Designing a minibinder against a bacterial phosphoesterase

The target was a bacterial phosphoesterase, with this sequence: MIGILSDSHDNLTRVREAVRLFNDAGCDLVIHAGDFVAPFTVEELRNLRAPVKAVYGNCDGEKAGLARAFAGLGEIRAAPLRFTHAGRRFAVCHLDGAARKLADAKAGDVVVFGHTHRPSSERRNGVLLVNPGEAGGWLRGKSTVVLLDPAVLAVEIVTL

The starting minibinder was: QVDVGKIMLKFLKDVIKLFIKNGGRLTMKEVQRIEMKYYDKYSPYMSDDDQEAFYNFNQEIMEAVEKYRKANQ

Computed backbone of the complex, before any changes:
Amino acid sequence: MIGILSDSHDNLTRVREAVRLFNDAGCDLVIHAGDFVAPFTVEELRNLRAPVKAVYGNCDGEKAGLARAFAGLGEIRAAPLRFTHAGRRFAVCHLDGAARKLADAKAGDVVVFGHTHRPSSERRNGVLLVNPGEAGGWLRGKSTVVLLDPAVLAVEIVTL
Amino acid sequence: QVDVGKIMLKFLKDVIKLFIKNGGRLTMKEVQRIEMKYYDKYSPYMSDDDQEAFYNFNQEIMEAVEKYRKANQ
């Protein structure tokens, strides 16, 4: 099981709920598609039993501070981030237009993105595109995350 | 079918207006709220390249705002 969140900003209550959900689901990887904003958000993610793979979003202006906060937790870098997990190829970015370009280029079996704060799951040219929505819930008023079963590429959008 | 350059300038104008109104201060949330006002309205009519251009333009503004904010803490 893979946990996916994005656009968490400074909402520690919802981040803690996401951590509990992902740990209870037995996630072995968590993906964050960017916009952490506050370094204390990264500290909450240390309560995950799984490593975190992340990219920066447009609101992540303190990249050096975020990179330092990520020490020992996992990896964070500029989009795109590409890796293989559970026999699936992943590409992670922040912008929805970049995600469509990655899908059209067949850069992965799954493309994860954020930015719009709107949760979605769709297929494009045989590639699964996943936006977990905003974990922070501040812009549109609904906090969401995703649970992905990589064996069957089943997506569950979970309201926190 | 939209002119992304004009949309970027409307976005920038709103950012500058708020910066002046606030006495030379902006938060990242304020800039993002303005960005999303234009992105929500116009992104369905933007190509993927135009969406990327708008995103990169916004990223430059946010980086500049963050640098200014840090220098004036």

Nothing here was measured at the bench; every structure and every effect on binding was a computational prediction.

1. With Asp40Gln, the binder was predicted to grip the target far worse. Asp40, on the binder's second helix, had formed salt bridges with the target's Arg118 and Arg140, and the variant could not be placed reliably on the target. Glutamine can hydrogen bond but carries no charge, so the likely cost was the lost attraction to those arginines. The starting design remained the incumbent, our best so far.

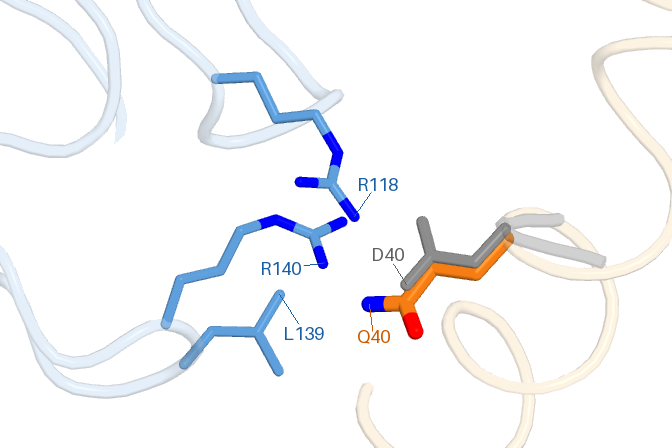
Asp40Gln near the target's Arg118, Leu139 and Arg140, with the variant overlaid on the earlier pose, the old side chain gray, the new one orange and target residues blue. Each close-up shows one of several predicted models, with close polar atoms joined by dashes; the text follows the consensus of the predictions, so the two can differ.

2. When Gln32Glu + Met36Val + Asp48Ala went into the binder, predicted affinity fell. On the second helix, Gln32 had hydrogen bonded to the target's His9 and Asp35, and Met36 had rested against its His115 and Leu139. Asp48, on the third helix, had paired with the target's Arg100. No dependable pose emerged. An acid beside the target's Asp35 or a shorter side chain at 36 might have hurt, but we could not separate the substitutions, and none was kept.

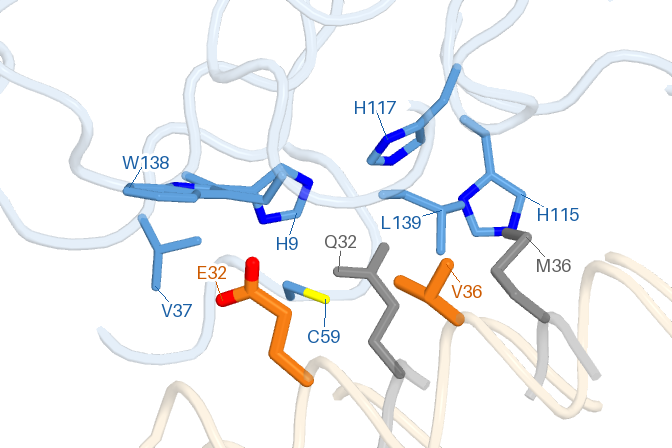
Gln32Glu and Met36Val, with target residues including His9, Cys59, His115 and Leu139.

3. Following Tyr39Asp + Asp48Ala, the binder was expected to bind more strongly. Tyr39, on the second helix, had hydrogen bonded to the target's Asp96 and leaned on its His115. In a shifted pose, the smaller aspartate hydrogen bonded to the target's Asn58 and His115. Ala48 gave up the salt bridge to Arg100, but also escaped the target's like-charged Asp104 and settled against its Gly97 and Lys101. Meanwhile the binder's Gln32 traded His9 and Asp35 for the backbone of the target's Cys59. Either substitution, or both, could have driven the gain, and this design became the incumbent.

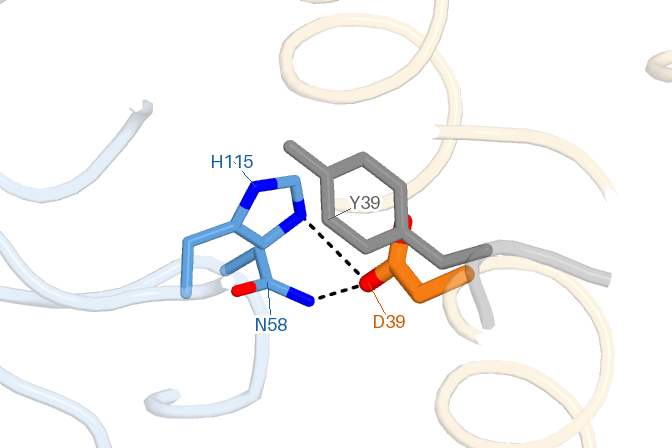
Tyr39Asp beside the target's Asn58 and His115, with the old binder overlaid on the new pose.

4. With Met36Leu, the modelled grip was worse. In the incumbent, Met36 lay against the target's His9, whereas the leucine design had no trustworthy placement. Both residues are hydrophobic, but leucine is shorter and branched, so this spot may have needed methionine's reach and flexibility. Met36 stayed.

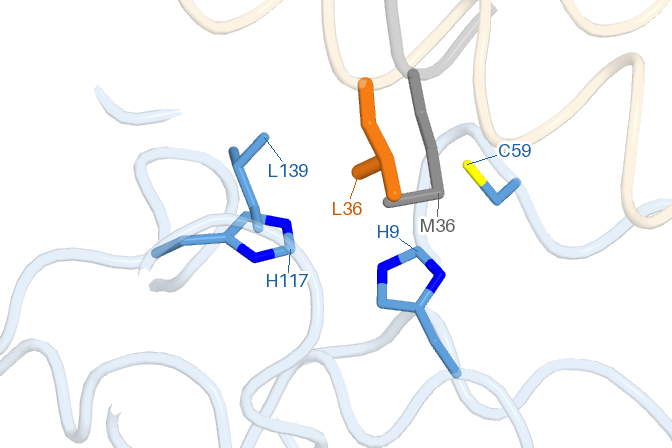
Met36Leu among the target's His9, Cys59, His117 and Leu139.

5. Putting Gln59Arg into the binder made computed affinity fall sharply. From the third helix, Gln59 had hydrogen bonded to the target's Lys63 and to the backbone of its Asn58. The variant's binding mode was uncertain, but consider the chemistry: a glutamine amide can both donate and accept hydrogen bonds, while arginine's charged end only donates. It would also have brought positive charge up to a lysine. We kept Gln59.

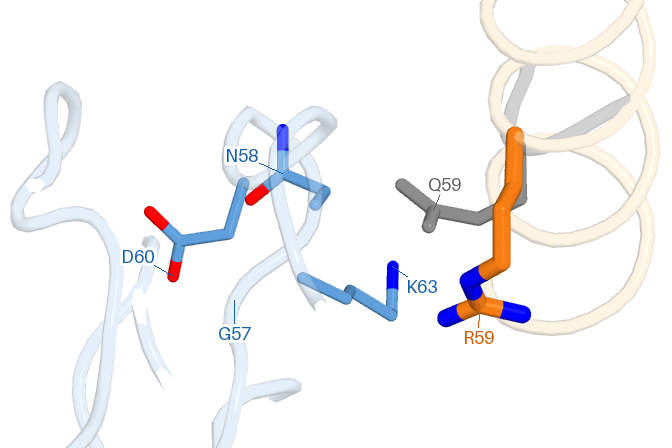
Gln59Arg overlaid on the earlier pose, near the target's Gly57, Asn58, Asp60 and Lys63.

6. Following Val4Ile + Gln32Glu + Glu63Ala, predicted binding was much weaker. Neither Val4, on the binder's first helix, nor Glu63, on its third, had touched the target consistently, while Gln32 had bonded to the backbone of the target's Cys59. With no clear pose to inspect, we could only suspect Gln32Glu, which removed a hydrogen bond donor and had now appeared in two weaker designs. The incumbent stood.

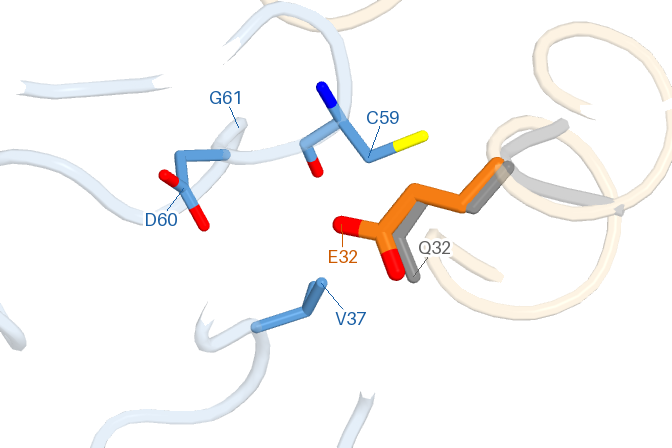
Gln32Glu overlaid on the earlier pose, near the target's Val37, Cys59, Asp60 and Gly61.

7. With Gln32Val, the binder was predicted to hold the target about as well. Valine replaced the hydrogen bond to the target's Cys59 backbone with nonpolar contact against the same residue. Elsewhere, the binder's Tyr55 picked up the target's Gly57, and its Met28 left Gly61. That hydrogen bond was apparently replaceable by a small, snug side chain, but the exchange brought no gain, so Gln32 stayed.

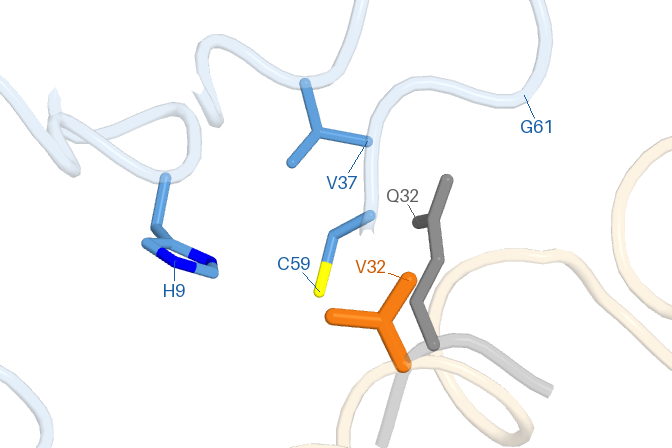
Gln32Val among the target's His9, Val37, Cys59 and Gly61.

8. When we put in Asp39Thr + Gln59Ser, expected affinity dropped. Asp39 had hydrogen bonded to the target's Asn58 and His115, and Gln59 to its Asn58 backbone and Lys63. The prediction did not settle on a pose. Threonine lacks aspartate's charge, and serine was probably too short to reach glutamine's partners, so either could have been responsible. Neither was carried forward.

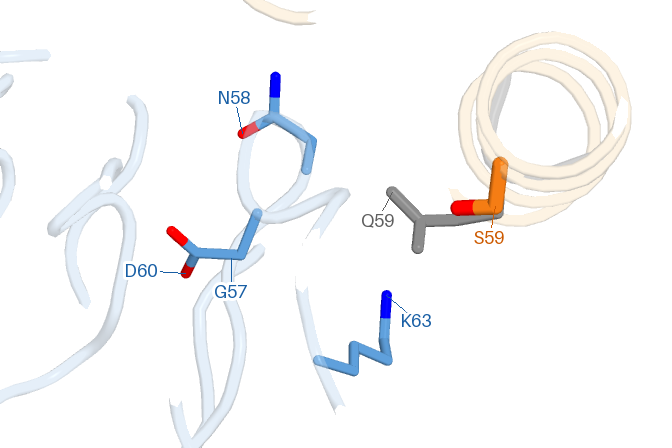
Gln59Ser overlaid on the earlier pose, near the target's Gly57, Asn58, Asp60 and Lys63.

9. Following Asn58His, the binder bound more strongly in the model. Take care here, because both chains had an Asn58. The binder's, on the third helix, had hydrogen bonded to the backbone of the target's. Histidine preserved that bond and also laid its ring against the target's Cys59, which plausibly explained the gain. The binder's Asp39 lost its bond to the target's Asn58, while its Glu66 moved clear of the target's like-charged Glu62. This became the incumbent.

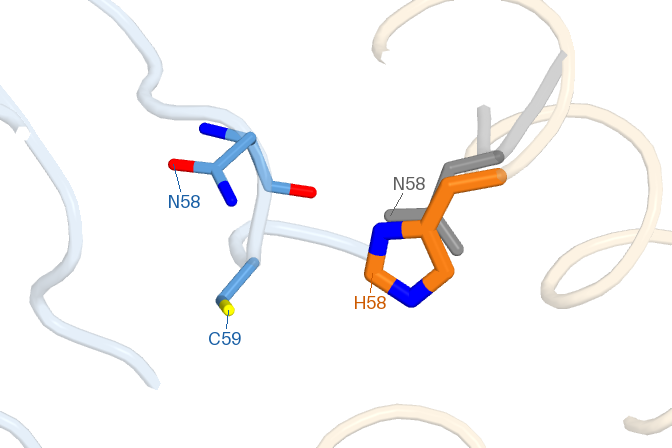
The binder's Asn58His beside the target's Asn58 and Cys59.

10. With Gln51Arg, the predicted grip was much poorer. Gln51, on the third helix, had hydrogen bonded to the target's Asp96 and to the backbone of its Gly97. You might have expected arginine to welcome an aspartate, yet no convincing complex formed. Perhaps it was too long for the space, or was repelled by the target's nearby Arg100. Gln51 was retained.

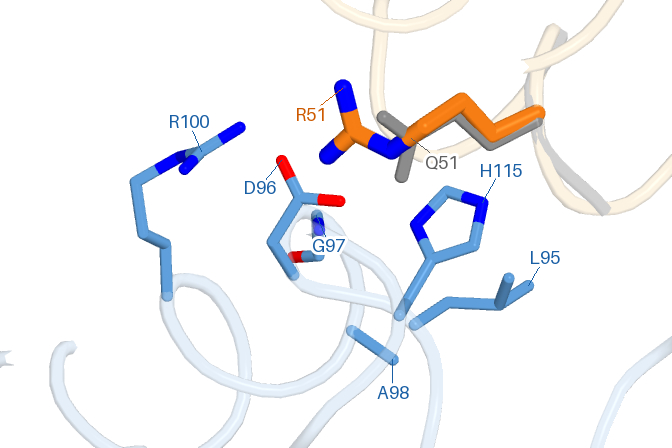
Gln51Arg overlaid on the earlier pose, with target residues including Asp96, Gly97 and Arg100.

11. When Asp40Gln went into the current incumbent, computed affinity declined. This time there was a pose to examine. Glutamine still rested on the target's Leu139, as aspartate had, but the salt bridge to its Arg140 was gone. The same substitution had now cost us in two backgrounds, which suggested that the negative charge itself mattered. Asp40 stayed.

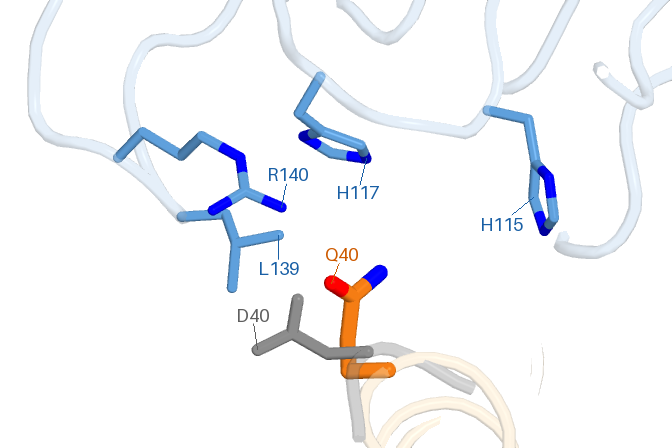
Asp40Gln near the target's His115, His117, Leu139 and Arg140.

12. Following Asp49Tyr + Tyr55Gln, the binder was predicted to bind far more weakly. Both positions lay on the third helix, where Asp49 had formed a salt bridge with the target's Lys101 and Tyr55 had covered its Gly57, Asn58 and Leu95. The variant's position on the target was unresolved. It had given up a charge pair and swapped a large ring for a polar amide, and we could not apportion the damage. Both substitutions were dropped.

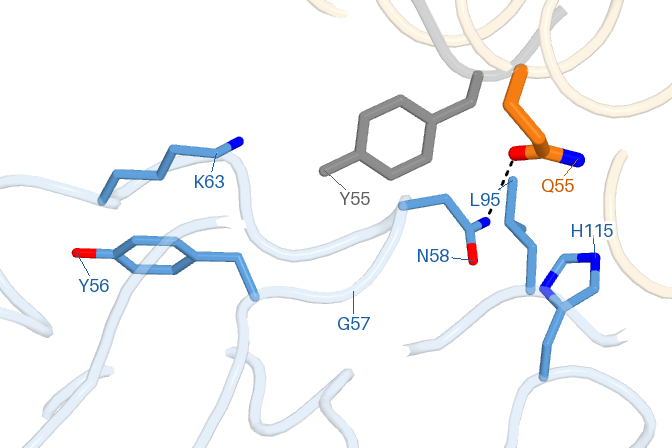
Tyr55Gln, with target residues including Gly57, Asn58 and Leu95.

13. With Gln32Met + Asp39Glu, the modelled hold on the target was far worse. The pose shifted, and Met32 lay against the target's His9, Cys59 and Trp138 instead of bonding to the Cys59 backbone. Glu39 still touched the target's His115, but lost the hydrogen bond to it and came close to the target's Asp96. That meeting of negative charges may have outweighed the new nonpolar contacts, although neither substitution was tested alone. The incumbent was unchanged.

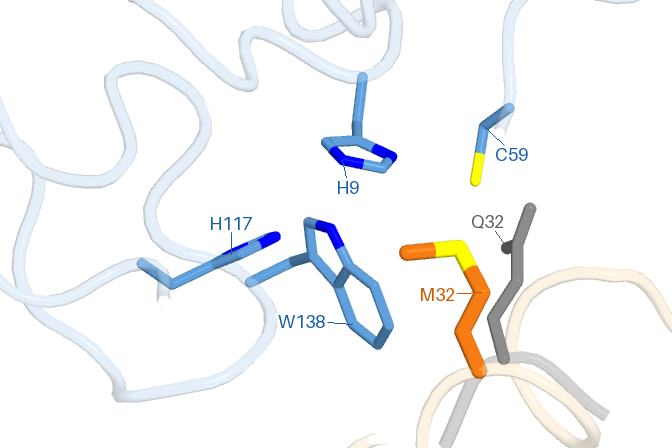
Gln32Met near the target's His9, Cys59, His117 and Trp138, with the old binder overlaid on the new pose.

14. Introducing Gln32Tyr sent predicted affinity steeply down. Where glutamine had bonded to the target's Cys59 backbone, tyrosine yielded no reliable pose. Since valine had been tolerated without that bond, the likelier problem was fitting a bulky, rigid ring into the site. Gln32 remained.

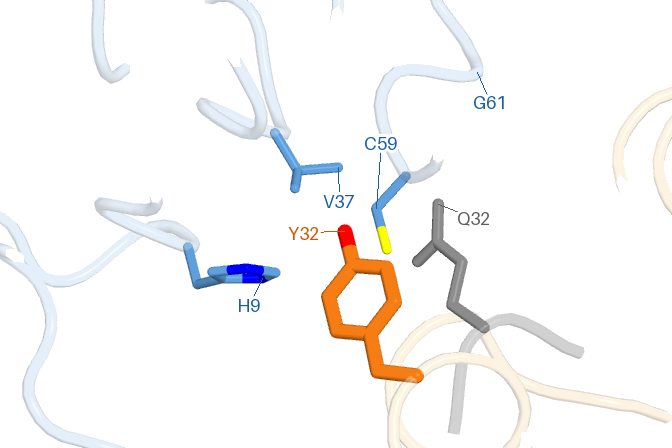
Gln32Tyr among the target's His9, Val37, Cys59 and Gly61.

15. Following His58Glu, computed binding was much weaker. Glutamate hydrogen bonded to the target's Asn58, but gave up histidine's backbone bond and its contact with the target's Cys59. The binder's Glu35 also lost its bond to that asparagine, and its Asp39 switched over to it from the target's His115. One reading was that too many binder acids had gathered around the same residue. His58 stayed in the incumbent.

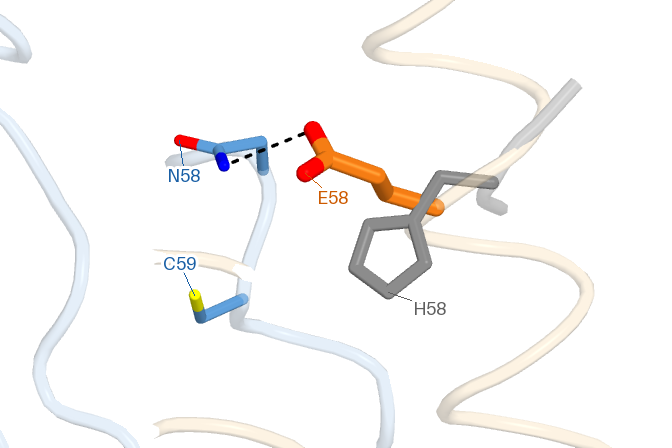
His58Glu beside the target's Asn58 and Cys59.

16. With Ile34Thr + Glu35Val + His58Glu, the binder was predicted to grip better. Position 34 made no lasting target contact before or after. Next to it on the second helix, Val35 sat against the target's Cys59 in place of Glu35's hydrogen bond to the target's Asn58. Glu58 both bonded to and rested on that asparagine, and the binder's Gln32 moved to the target's His9, Asp10 and Val37. So a substitution that had been costly alone was part of an improvement here. Valine may have relieved the crowding of acids while covering Cys59, though a contribution from Thr34 could not be excluded. All three entered the incumbent.

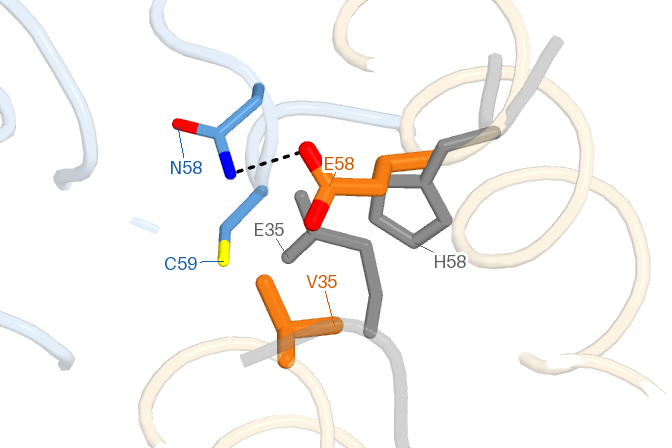
His58Glu and Glu35Val beside the target's Asn58 and Cys59.

17. When Tyr55Met went into the binder, expected affinity rose. Methionine kept tyrosine's contacts with the target's Gly57, Asn58 and Leu95, but lost those with its His94 and the backbone of its Tyr56. The binder's Ser43 also came to rest on the target's His115. The contacts alone did not clearly explain the gain; perhaps a flexible nonpolar chain fitted more comfortably than the ring. This design became the incumbent.

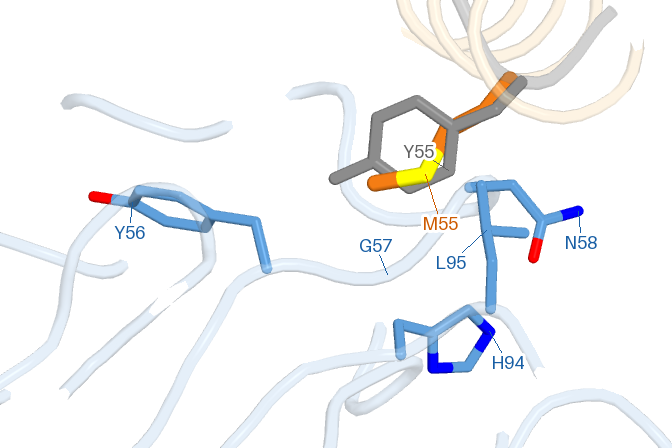
Tyr55Met among the target's Tyr56, Gly57, Asn58, His94 and Leu95.

That last design was the best overall. It differed from the start by Ile34Thr + Glu35Val + Tyr39Asp + Asp48Ala + Tyr55Met + Asn58Glu, and it was predicted to bind far better, through a confidently modelled interface.

Its sequence was: QVDVGKIMLKFLKDVIKLFIKNGGRLTMKEVQRTVMKYDDKYSPYMSADDQEAFMNFEQEIMEAVEKYRKANQ

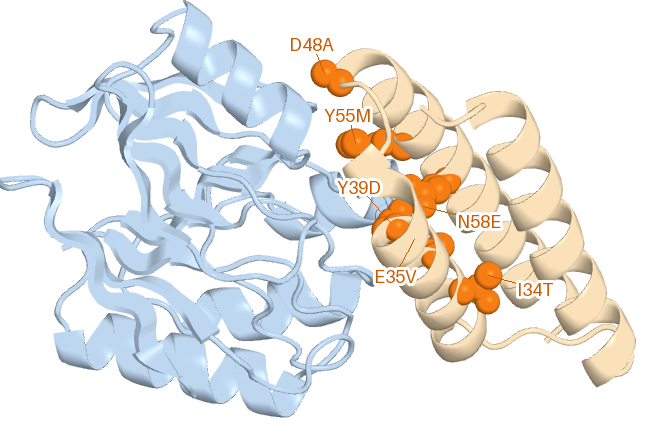
The whole final complex, with the target pale blue, the binder pale orange and the side chains that differ from the start as orange spheres.

So what did this target want? The predictions favored a binder whose second and third helices met the target's loop around Asn58 and Cys59 and reached toward His115 and Arg140. The best-supported needs were a negative charge at binder position 40 for the target's Arg140, and flexible methionines at 36, against its His9 and Leu139, and at 55, against its Gly57 and Leu95. Glutamine suited 51, facing the target's Asp96 and Gly97, and 59, facing its Asn58 and Lys63. Position 32 accepted glutamine or, in an earlier background, valine.

Other preferences came only from combined substitutions: a short acid at binder position 39 by the target's His115, alanine at 48 and an acid at 49 by its Lys101, and valine at 35 on its Cys59 together with glutamate at 58. The predictions argued against arginine at 51 or 59, tyrosine at 32, leucine at 36, neutralizing 40, and glutamate at 58 while Glu35 and Ile34 were still in place.